Interviewer: The target is a tail assembly chaperone, with this sequence: MPTGSMKISALDRLKKAANLSPVKKTVKLSNGDELEFYRTPLTMAERERAQKPAGDDVNAFALQLLVQKAMDENGQRLFQAGQIAELKNEVRDADLQALMLAVISEDSEEDVDVKN

The starting nanobody, numbered sequentially along its chain, is: QVQLVESGGGSVQAGGSLRLSCAASGSIVFIDIVGWFRQAPGKEREGVAALFRVDGKTYYADSVKGRFTVSLDNAKNTVYLQMNSLKPEDTALYYCAAKDVFSTGRFSPGGVDYWGQGTQVTVSA

The predicted pose of the binder on its target:
């Protein structure tokens, strides 16, 4: 038999479902400009990596997710860890909140139940 | 933890207007969808309006479309529902609701993560 079992493991099915390819996100900034970036779906390892330096601080956790997961079109980080102080002090809070949320959100109009 | 507190309910004659407010406090950074549900006596709670925080897109029940407007003031962390051209059938207890970005549920009565206590709107003929 030139091939092994045709049975696909549960792990293989989970990997196929994950589709960890980058997804483009667009955030409209408070001055009207748009910022585009890319991110992949969140994995447990990524959540743990962002959570560890943040401890119980929810805002610090969200900021770590942004810095660690936001990428440009070439897959390079959009922000560096050394820029956290600048993000906190020199960016409008509303814009930073939109960025931190956009890096994680997978919700779409199909997730909204406002039927007649 | 997130807390939602509604205000602005009351009584009005048909054709009138009311503006509801929902102040959000606590760890709101991961709240993705905010909006309003309503429940009339003897009826199931139904969705009225929803707003996505990421891009500001809004969605409305057909029964309120063109009459109600949901909006968000990010500086105050406050969600509004402007209700114009009110009808007696709009009479209900109105609830502010929010869904966390990590939650797998829909923005629906069974899927939201946080509810306010509700504010009564009564529209007389």
């Amino acid at each position: 038999m030139p091939t092994g079992s045709m049975k696909i493991s549960a792990l293989d099915r989970l990997k196929k479902a994950a589709n960890l390819s980058p997804v483009k996100k667009t955030v409209k900034l408070s001055n009207g400009d748009e910022l585009e970036f890319y991110r992949t779906p969140l994995t447990m390892a990524e959540r743990e990596r962002a959570q560890k330096p943040a401890g119980d601080d929810v805002n610090a956790f969200a900021l770590q997710l942004l810095v660690q997961k936001a990428m440009d079109e070439n897959g390079q980080r959009l922000f560096q860890a050394g820029q956290i102080a600048e993000l906190k002090n020199e960016v409008r809070d509303a814009d930073l909140q939109a960025l931190m949320l956009a890096v994680i959100s997978e919700d779409s109009e199909e997730d909204v139940d406002v039927k007649n | 933890q997130v807390q939602l507190v509604e205000s602005g309910g009351g009584s009005v004659q048909a054709g009138g207007s009311l503006r509801l407010s929902c102040a959000a406090s606590g760890s709101i950074v991961f709240i993705d969808i905010v909006g309003w549900f309503r429940q009339a006596p003897g009826k199931e709670r139904e969705g009225v309006a929803a707003l996505f925080r990421v891009d500001g897109k809004t969605y409305y029940a057909d029964s309120v479309k063109g009459r109600f407007t949901v909006s968000l003031d990010n500086a105050k962390n406050t969600v509004y529902l402007q209700m114009n051209s009110l009808k007696p059938e709009d009479t209900a207890l109105y609830y502010c609701a929010a869904k966390d970005v990590f939650s797998t549920g829909r923005f629906s009565p069974g899927g939201v993560d946080y509810w306010g206590q509700g504010t009564q709107v009564t529209v007389s003929a």

Designer: Every structure and binding outcome here is computed rather than measured.

Interviewer: The first variant is R53→Y + F102→V. Binder R53 in CDR2 touches target L101, and F102 in CDR3 rests against target L42, R47, F61 and I104. True or false: predicted binding weakens.

Designer: True, by a lot, so the starting design remains our template. No reliable bound arrangement emerges. Valine may be too small to replace the ring, but either substitution could be responsible.

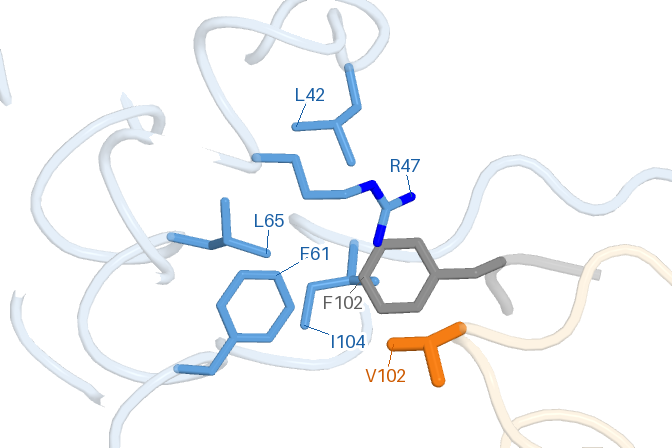
F102→V, with the old side chain gray, the new one orange, and target residues including L42, R47, F61 and I104 blue. Dashes in these pictures mark polar contacts in a single prediction; the text goes by what most predictions agree on, which may be fewer bonds.

Interviewer: In CDR1, D32 hydrogen-bonds to target S105, and both D32 and I33 touch target D107. Would D32→E + I33→T be preferred over the template?

Designer: No, the template is predicted to bind better. E32 keeps the hydrogen bond and avoids the like charge of target D107, but T33 makes no lasting contact. Although binder Y59 gains target V112, binder K99 loses its salt bridge to D107, which may outweigh the gains.

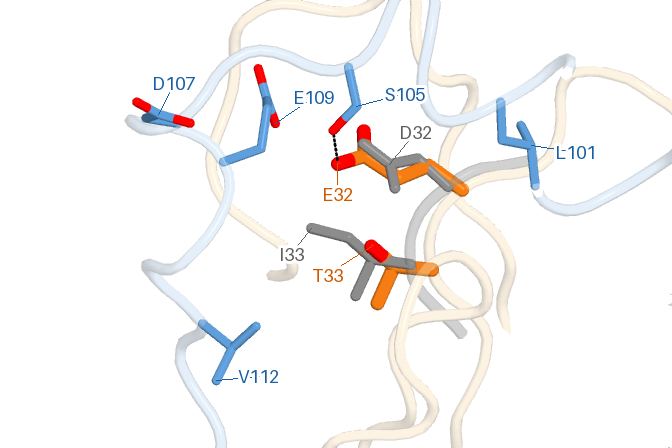
D32→E + I33→T beside target S105, D107 and V112.

Interviewer: In CDR2, F52 contacts target D107, S108 and V112, and Y59 contacts target E109. Tell me what F52→L + Y59→V does to affinity.

Designer: It raises predicted affinity, and this variant becomes the template. L52 keeps only target S108, while V59 reaches target E109, V112 and V114. Binder I33 gains target V112, binder K57 meets E109, and binder R53 hydrogen-bonds to target Q97, though binder R106 leaves target D113. The smaller pair may let this stretch of target settle closer.

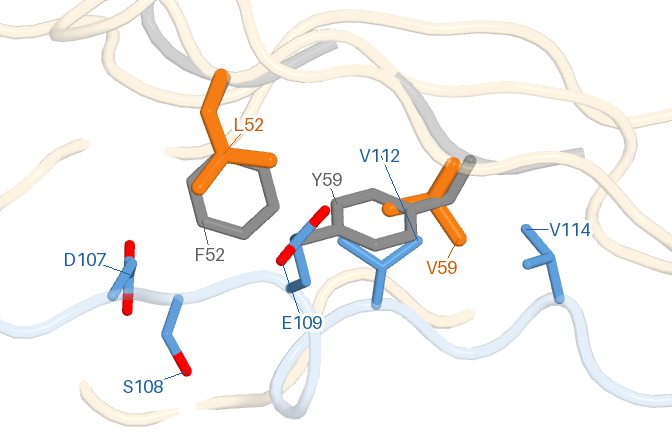
F52→L + Y59→V beside target S108, E109, V112 and V114.

Interviewer: Binder D32 still sits by target S105 and D107, while V34 in CDR1 has no stable contact. Does D32→Y + V34→I bind more tightly than the template?

Designer: No, it is predicted to bind far less tightly. Y32 touches target S105 and hydrogen-bonds to target D111, and I34 stays uninvolved. Binder R106 gains a salt bridge to target D113, but binder I33 and K99 both lose target D107. The bulky ring plausibly disrupts that cluster.

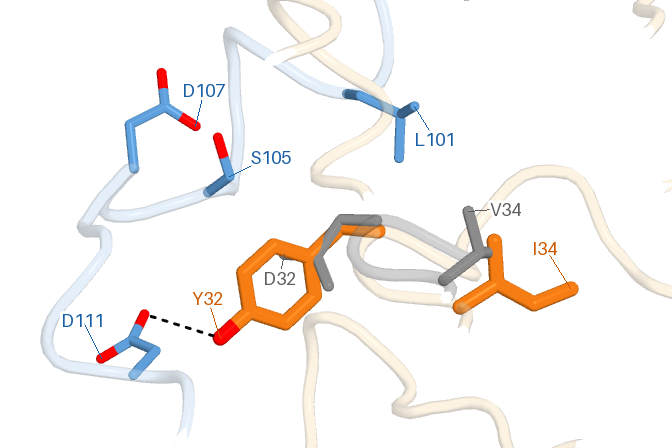
D32→Y + V34→I with target S105, D107 and D111.

Interviewer: F30 in CDR1 lies against target helix residues V58, F61, A62 and L65, and A50 in CDR2 touches target V112. Does F30→S + A50→V reduce binding?

Designer: Yes, predicted binding drops sharply. V50 keeps its contact, but S30 only grazes target V58, and binder F102 loses target L42. A new salt bridge from binder K57 to target E109 does not compensate. Serine probably leaves too much of the hydrophobic patch uncovered.

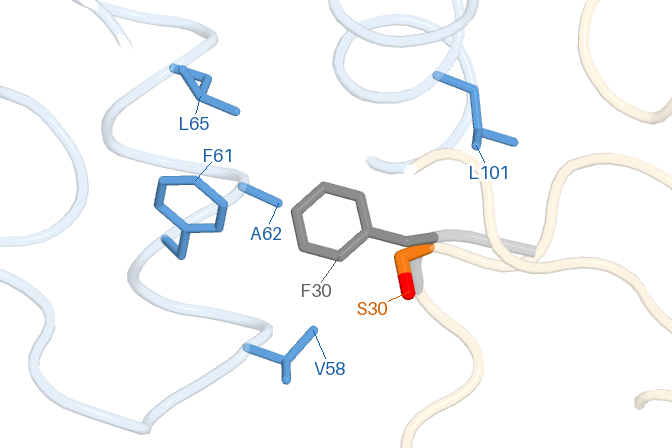
F30→S beside target V58, F61, A62 and L65.

Interviewer: Binder L52 touches target S108. F107 in CDR3 touches target V112 and pairs its backbone with target D111 and D113. True or false: L52→Y + F107→R makes a weaker binder.

Designer: True, much weaker in the prediction. Y52 hydrogen-bonds to the backbone of target E110, but R107 holds no lasting contact, and binder D32 loses its bond to target S105. Arginine can form the same backbone bonds as phenylalanine, so their loss suggests the chains have shifted.

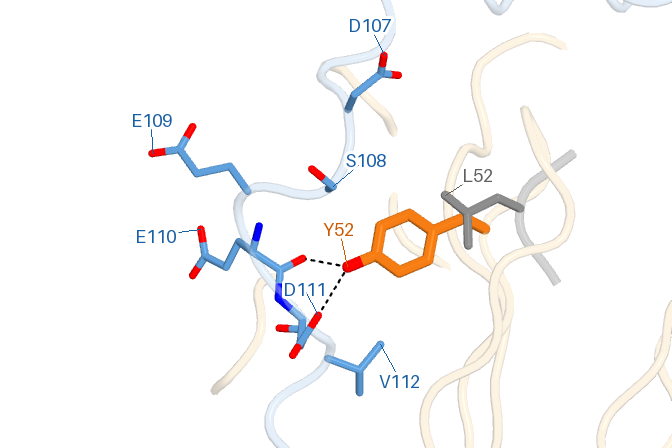
L52→Y beside target S108, E109 and E110.

Interviewer: Binder D32 bonds to target S105, while T58 in CDR2 only brushes target E109. Would D32→W + T58→V be preferred?

Designer: No, the template is expected to bind much better, and the variant offers no dependable pose to inspect. All three larger residues at binder position 32 appear in losing variants, which suggests limited room, though each comes with another substitution.

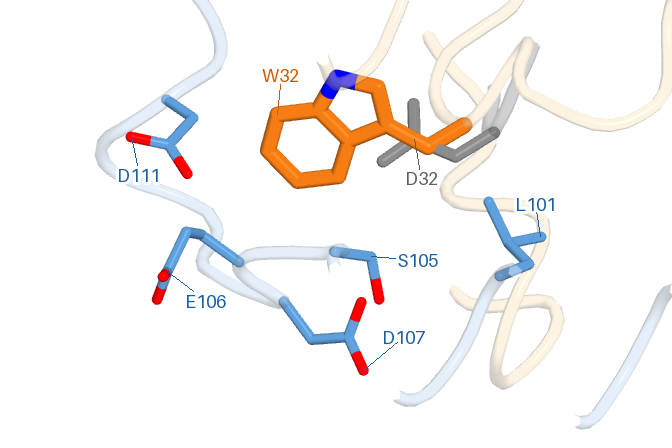
D32→W beside target S105, D107 and D111.

Interviewer: Binder F30 covers the target patch around F61. R106 in CDR3 hydrogen-bonds to the backbone of target E110 and leans on target D111. What does F30→Q + R106→K do to affinity?

Designer: It greatly lowers computed affinity. Q30 retains only target V58, and binder F102 again loses target L42. K106 keeps D111 but loses the hydrogen bond. Polar glutamine probably suits the patch poorly, and lysine preserves charge without arginine's spread of hydrogen-bond donors.

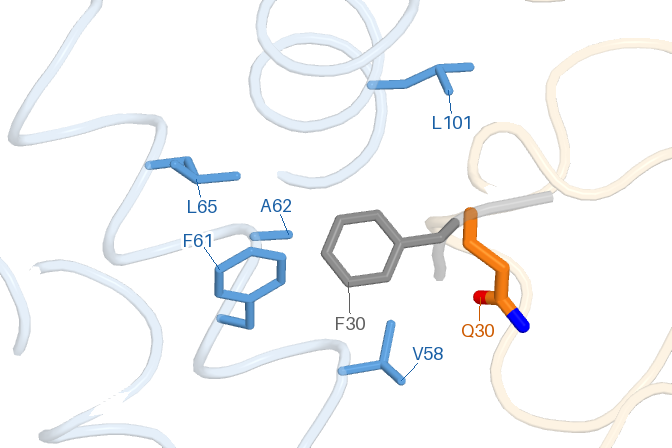
F30→Q beside target V58, F61, A62 and L65.

Interviewer: K57 in CDR2 rests on target E109, while binder R106 holds target E110 and D111. Does K57→H + R106→N bind more tightly?

Designer: No, modelled binding is far weaker. H57 keeps its contact and adds a hydrogen bond to E109, while N106 touches D111 but loses E110. Giving up two positive charges beside such an acidic stretch is a likely cost.

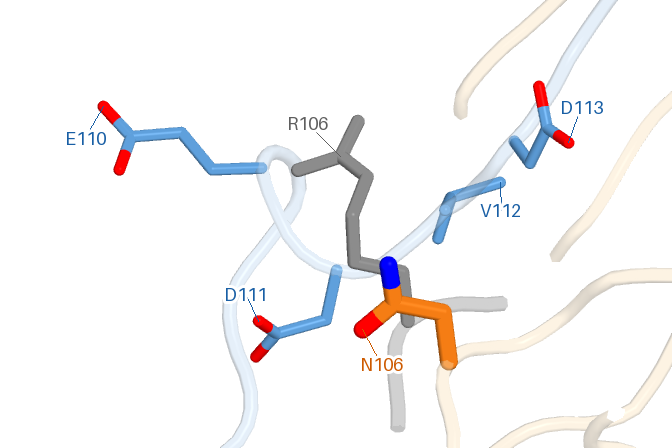
R106→N beside target E110, D111 and D113.

Interviewer: V29 in CDR1 contacts target V58, A62 and M100, and binder T58 grazes target E109. Does V29→S + T58→N reduce binding?

Designer: No, predicted binding increases, and both substitutions join the template. S29 hydrogen-bonds to target Q97, while N58 hardly engages E109. Binder F30 trades target F61 and L65 for N59 and M100. Binder V101 gains target L101, and binder I33 loses target V112. The new bond and repacking may explain the gain, but neither substitution is tested alone.

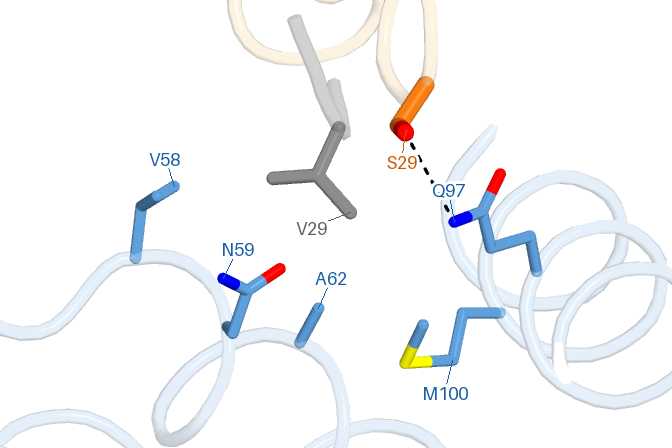
V29→S beside target V58, A62, Q97 and M100.

Interviewer: Binder V59 touches target E109 and V112. Binder R106 now forms a salt bridge with target D113 as well as holding E110 and D111. True or false: V59→Y + R106→P weakens binding.

Designer: True, the predicted loss is large, and the bound arrangement is uncertain. Proline removes the charge and constrains the backbone beside binder F107, which could disturb its pairing with the target. Tyrosine may contribute too.

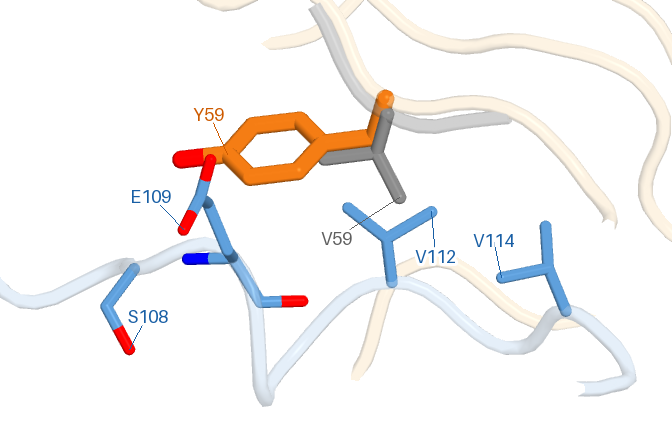
V59→Y laid onto the template's pose, with target E109, V112 and V114.

Interviewer: Binder N58 skims target E109, and binder F107 lies along target D111, V112 and D113. Would N58→Y + F107→H be preferred?

Designer: No, predicted binding strongly favors the template. Without a trustworthy pose, contacts cannot explain it. One possibility is that histidine, being more polar than phenylalanine, is a poorer partner for target V112.

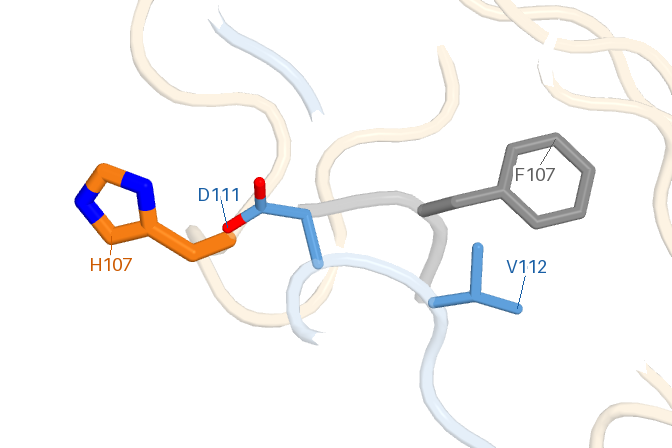
F107→H laid onto the template's pose, with target D111 and V112.

Interviewer: I31 in CDR1 lightly touches target L101, and binder V59 sits against target E109 and V112. Tell me what I31→D + V59→D does to affinity.

Designer: It lowers expected affinity steeply, and no convincing complex emerges. Both substitutions put negative charge near hydrophobic target residues, and D59 could also repel target E109.

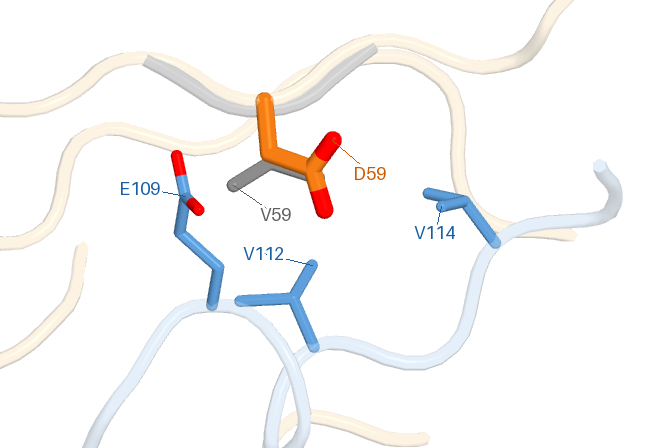
V59→D laid onto the template's pose, with target E109, V112 and V114.

Interviewer: V54 in CDR2 rests against target L101 and A102, while binder R106 engages target E110, D111 and D113. Does V54→I + R106→F bind more tightly?

Designer: No, far less tightly in the prediction. I54 keeps both partners, while F106 retains only D111, losing the hydrogen bond and salt bridge. Binder F30 gains target I104 and binder V59 gains target V114, but that extra packing probably cannot replace arginine's polar contacts.

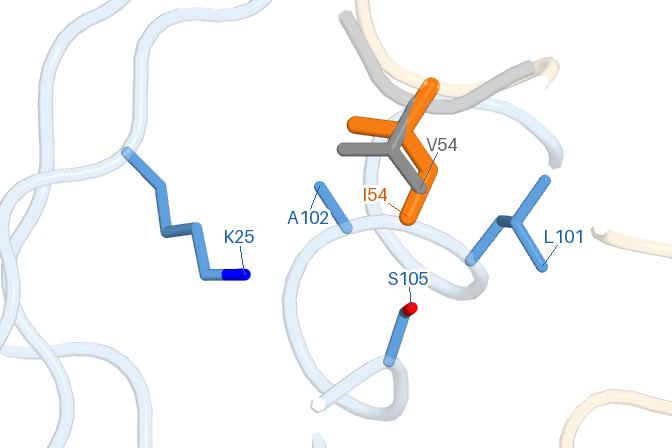
V54→I beside target L101, A102 and S105.

Interviewer: N58→T + V59→Y restores two starting residues, where the template grazes target E109 with N58 and contacts target E109 and V112 with V59. Does it reduce binding?

Designer: Yes, predicted binding falls. Y59 keeps both partners, and T58 has no lasting contact. Elsewhere, binder S29, A50 and V54 lose target Q97, V112 and L101, respectively, so the larger ring may displace the target. The loss is milder than with V59→Y + R106→P, hinting that proline adds harm there.

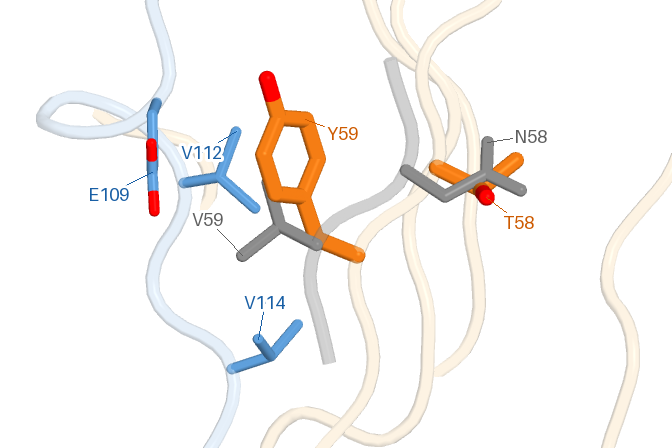
N58→T + V59→Y beside target E109, V112 and V114.

Interviewer: In CDR3, V101 contacts target L101, I104 and S105, and F102 contacts target V58, F61 and I104. True or false: V101→I + F102→Y makes a weaker binder.

Designer: True, modelled binding is far weaker. I101 keeps its partners, but Y102 loses target V58, and binder F30 loses target M100. The added bulk and hydroxyl may fit this hydrophobic patch poorly, though such modest contact changes do not fully explain the drop.

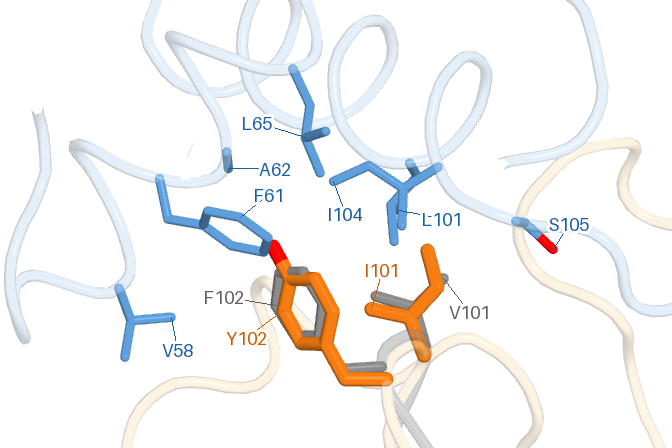
V101→I + F102→Y beside target V58, F61, L101, I104 and S105.

Interviewer: Which design comes out best?

Designer: The template carrying V29→S + F52→L + T58→N + Y59→V. It is predicted to bind far better than the start, with a confidently modelled interface. Its sequence is: QVQLVESGGGSVQAGGSLRLSCAASGSISFIDIVGWFRQAPGKEREGVAALLRVDGKNVYADSVKGRFTVSLDNAKNTVYLQMNSLKPEDTALYYCAAKDVFSTGRFSPGGVDYWGQGTQVTVSA

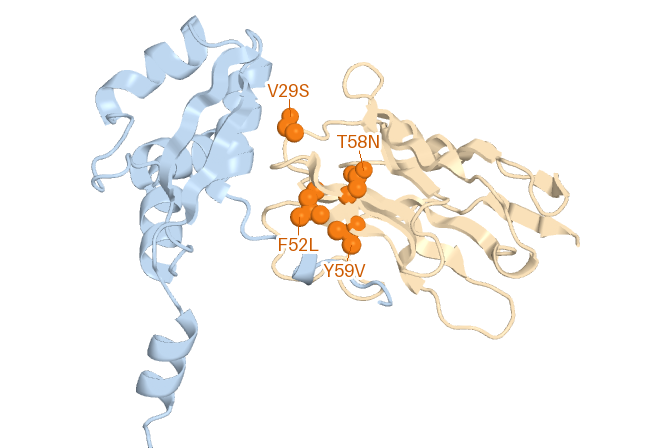
The final complex, with the target pale blue, the binder pale orange, and side chains that differ from the start as orange spheres.

Interviewer: What does this target want from a binder?

Designer: The substitutions come in pairs, so preferences at single positions are inferred. On the target's helices, the predictions favor hydrophobic cover: phenylalanines at binder positions 30 and 102 around target V58, F61, M100 and I104, and valines at binder positions 54 and 101 against target L101. Nearby, binder S29 supplies a hydrogen bond to target Q97.

Along the target's acidic tail, they favor positive charge and backbone pairing. Binder K99 bridges to target D107, binder R106 holds target E110 and D113, and binder F107 pairs with the target backbone while covering V112. Compact residues fit alongside: binder D32 bonds to target S105, and binder L52 and V59 meet target S108, E109 and V112.

On the binder, the predictions argue against polar residues at 30 or 107, extra bulk at 32, aromatic rings at 52 and 59, added negative charge at 31 and 59, and replacing R106, even with lysine.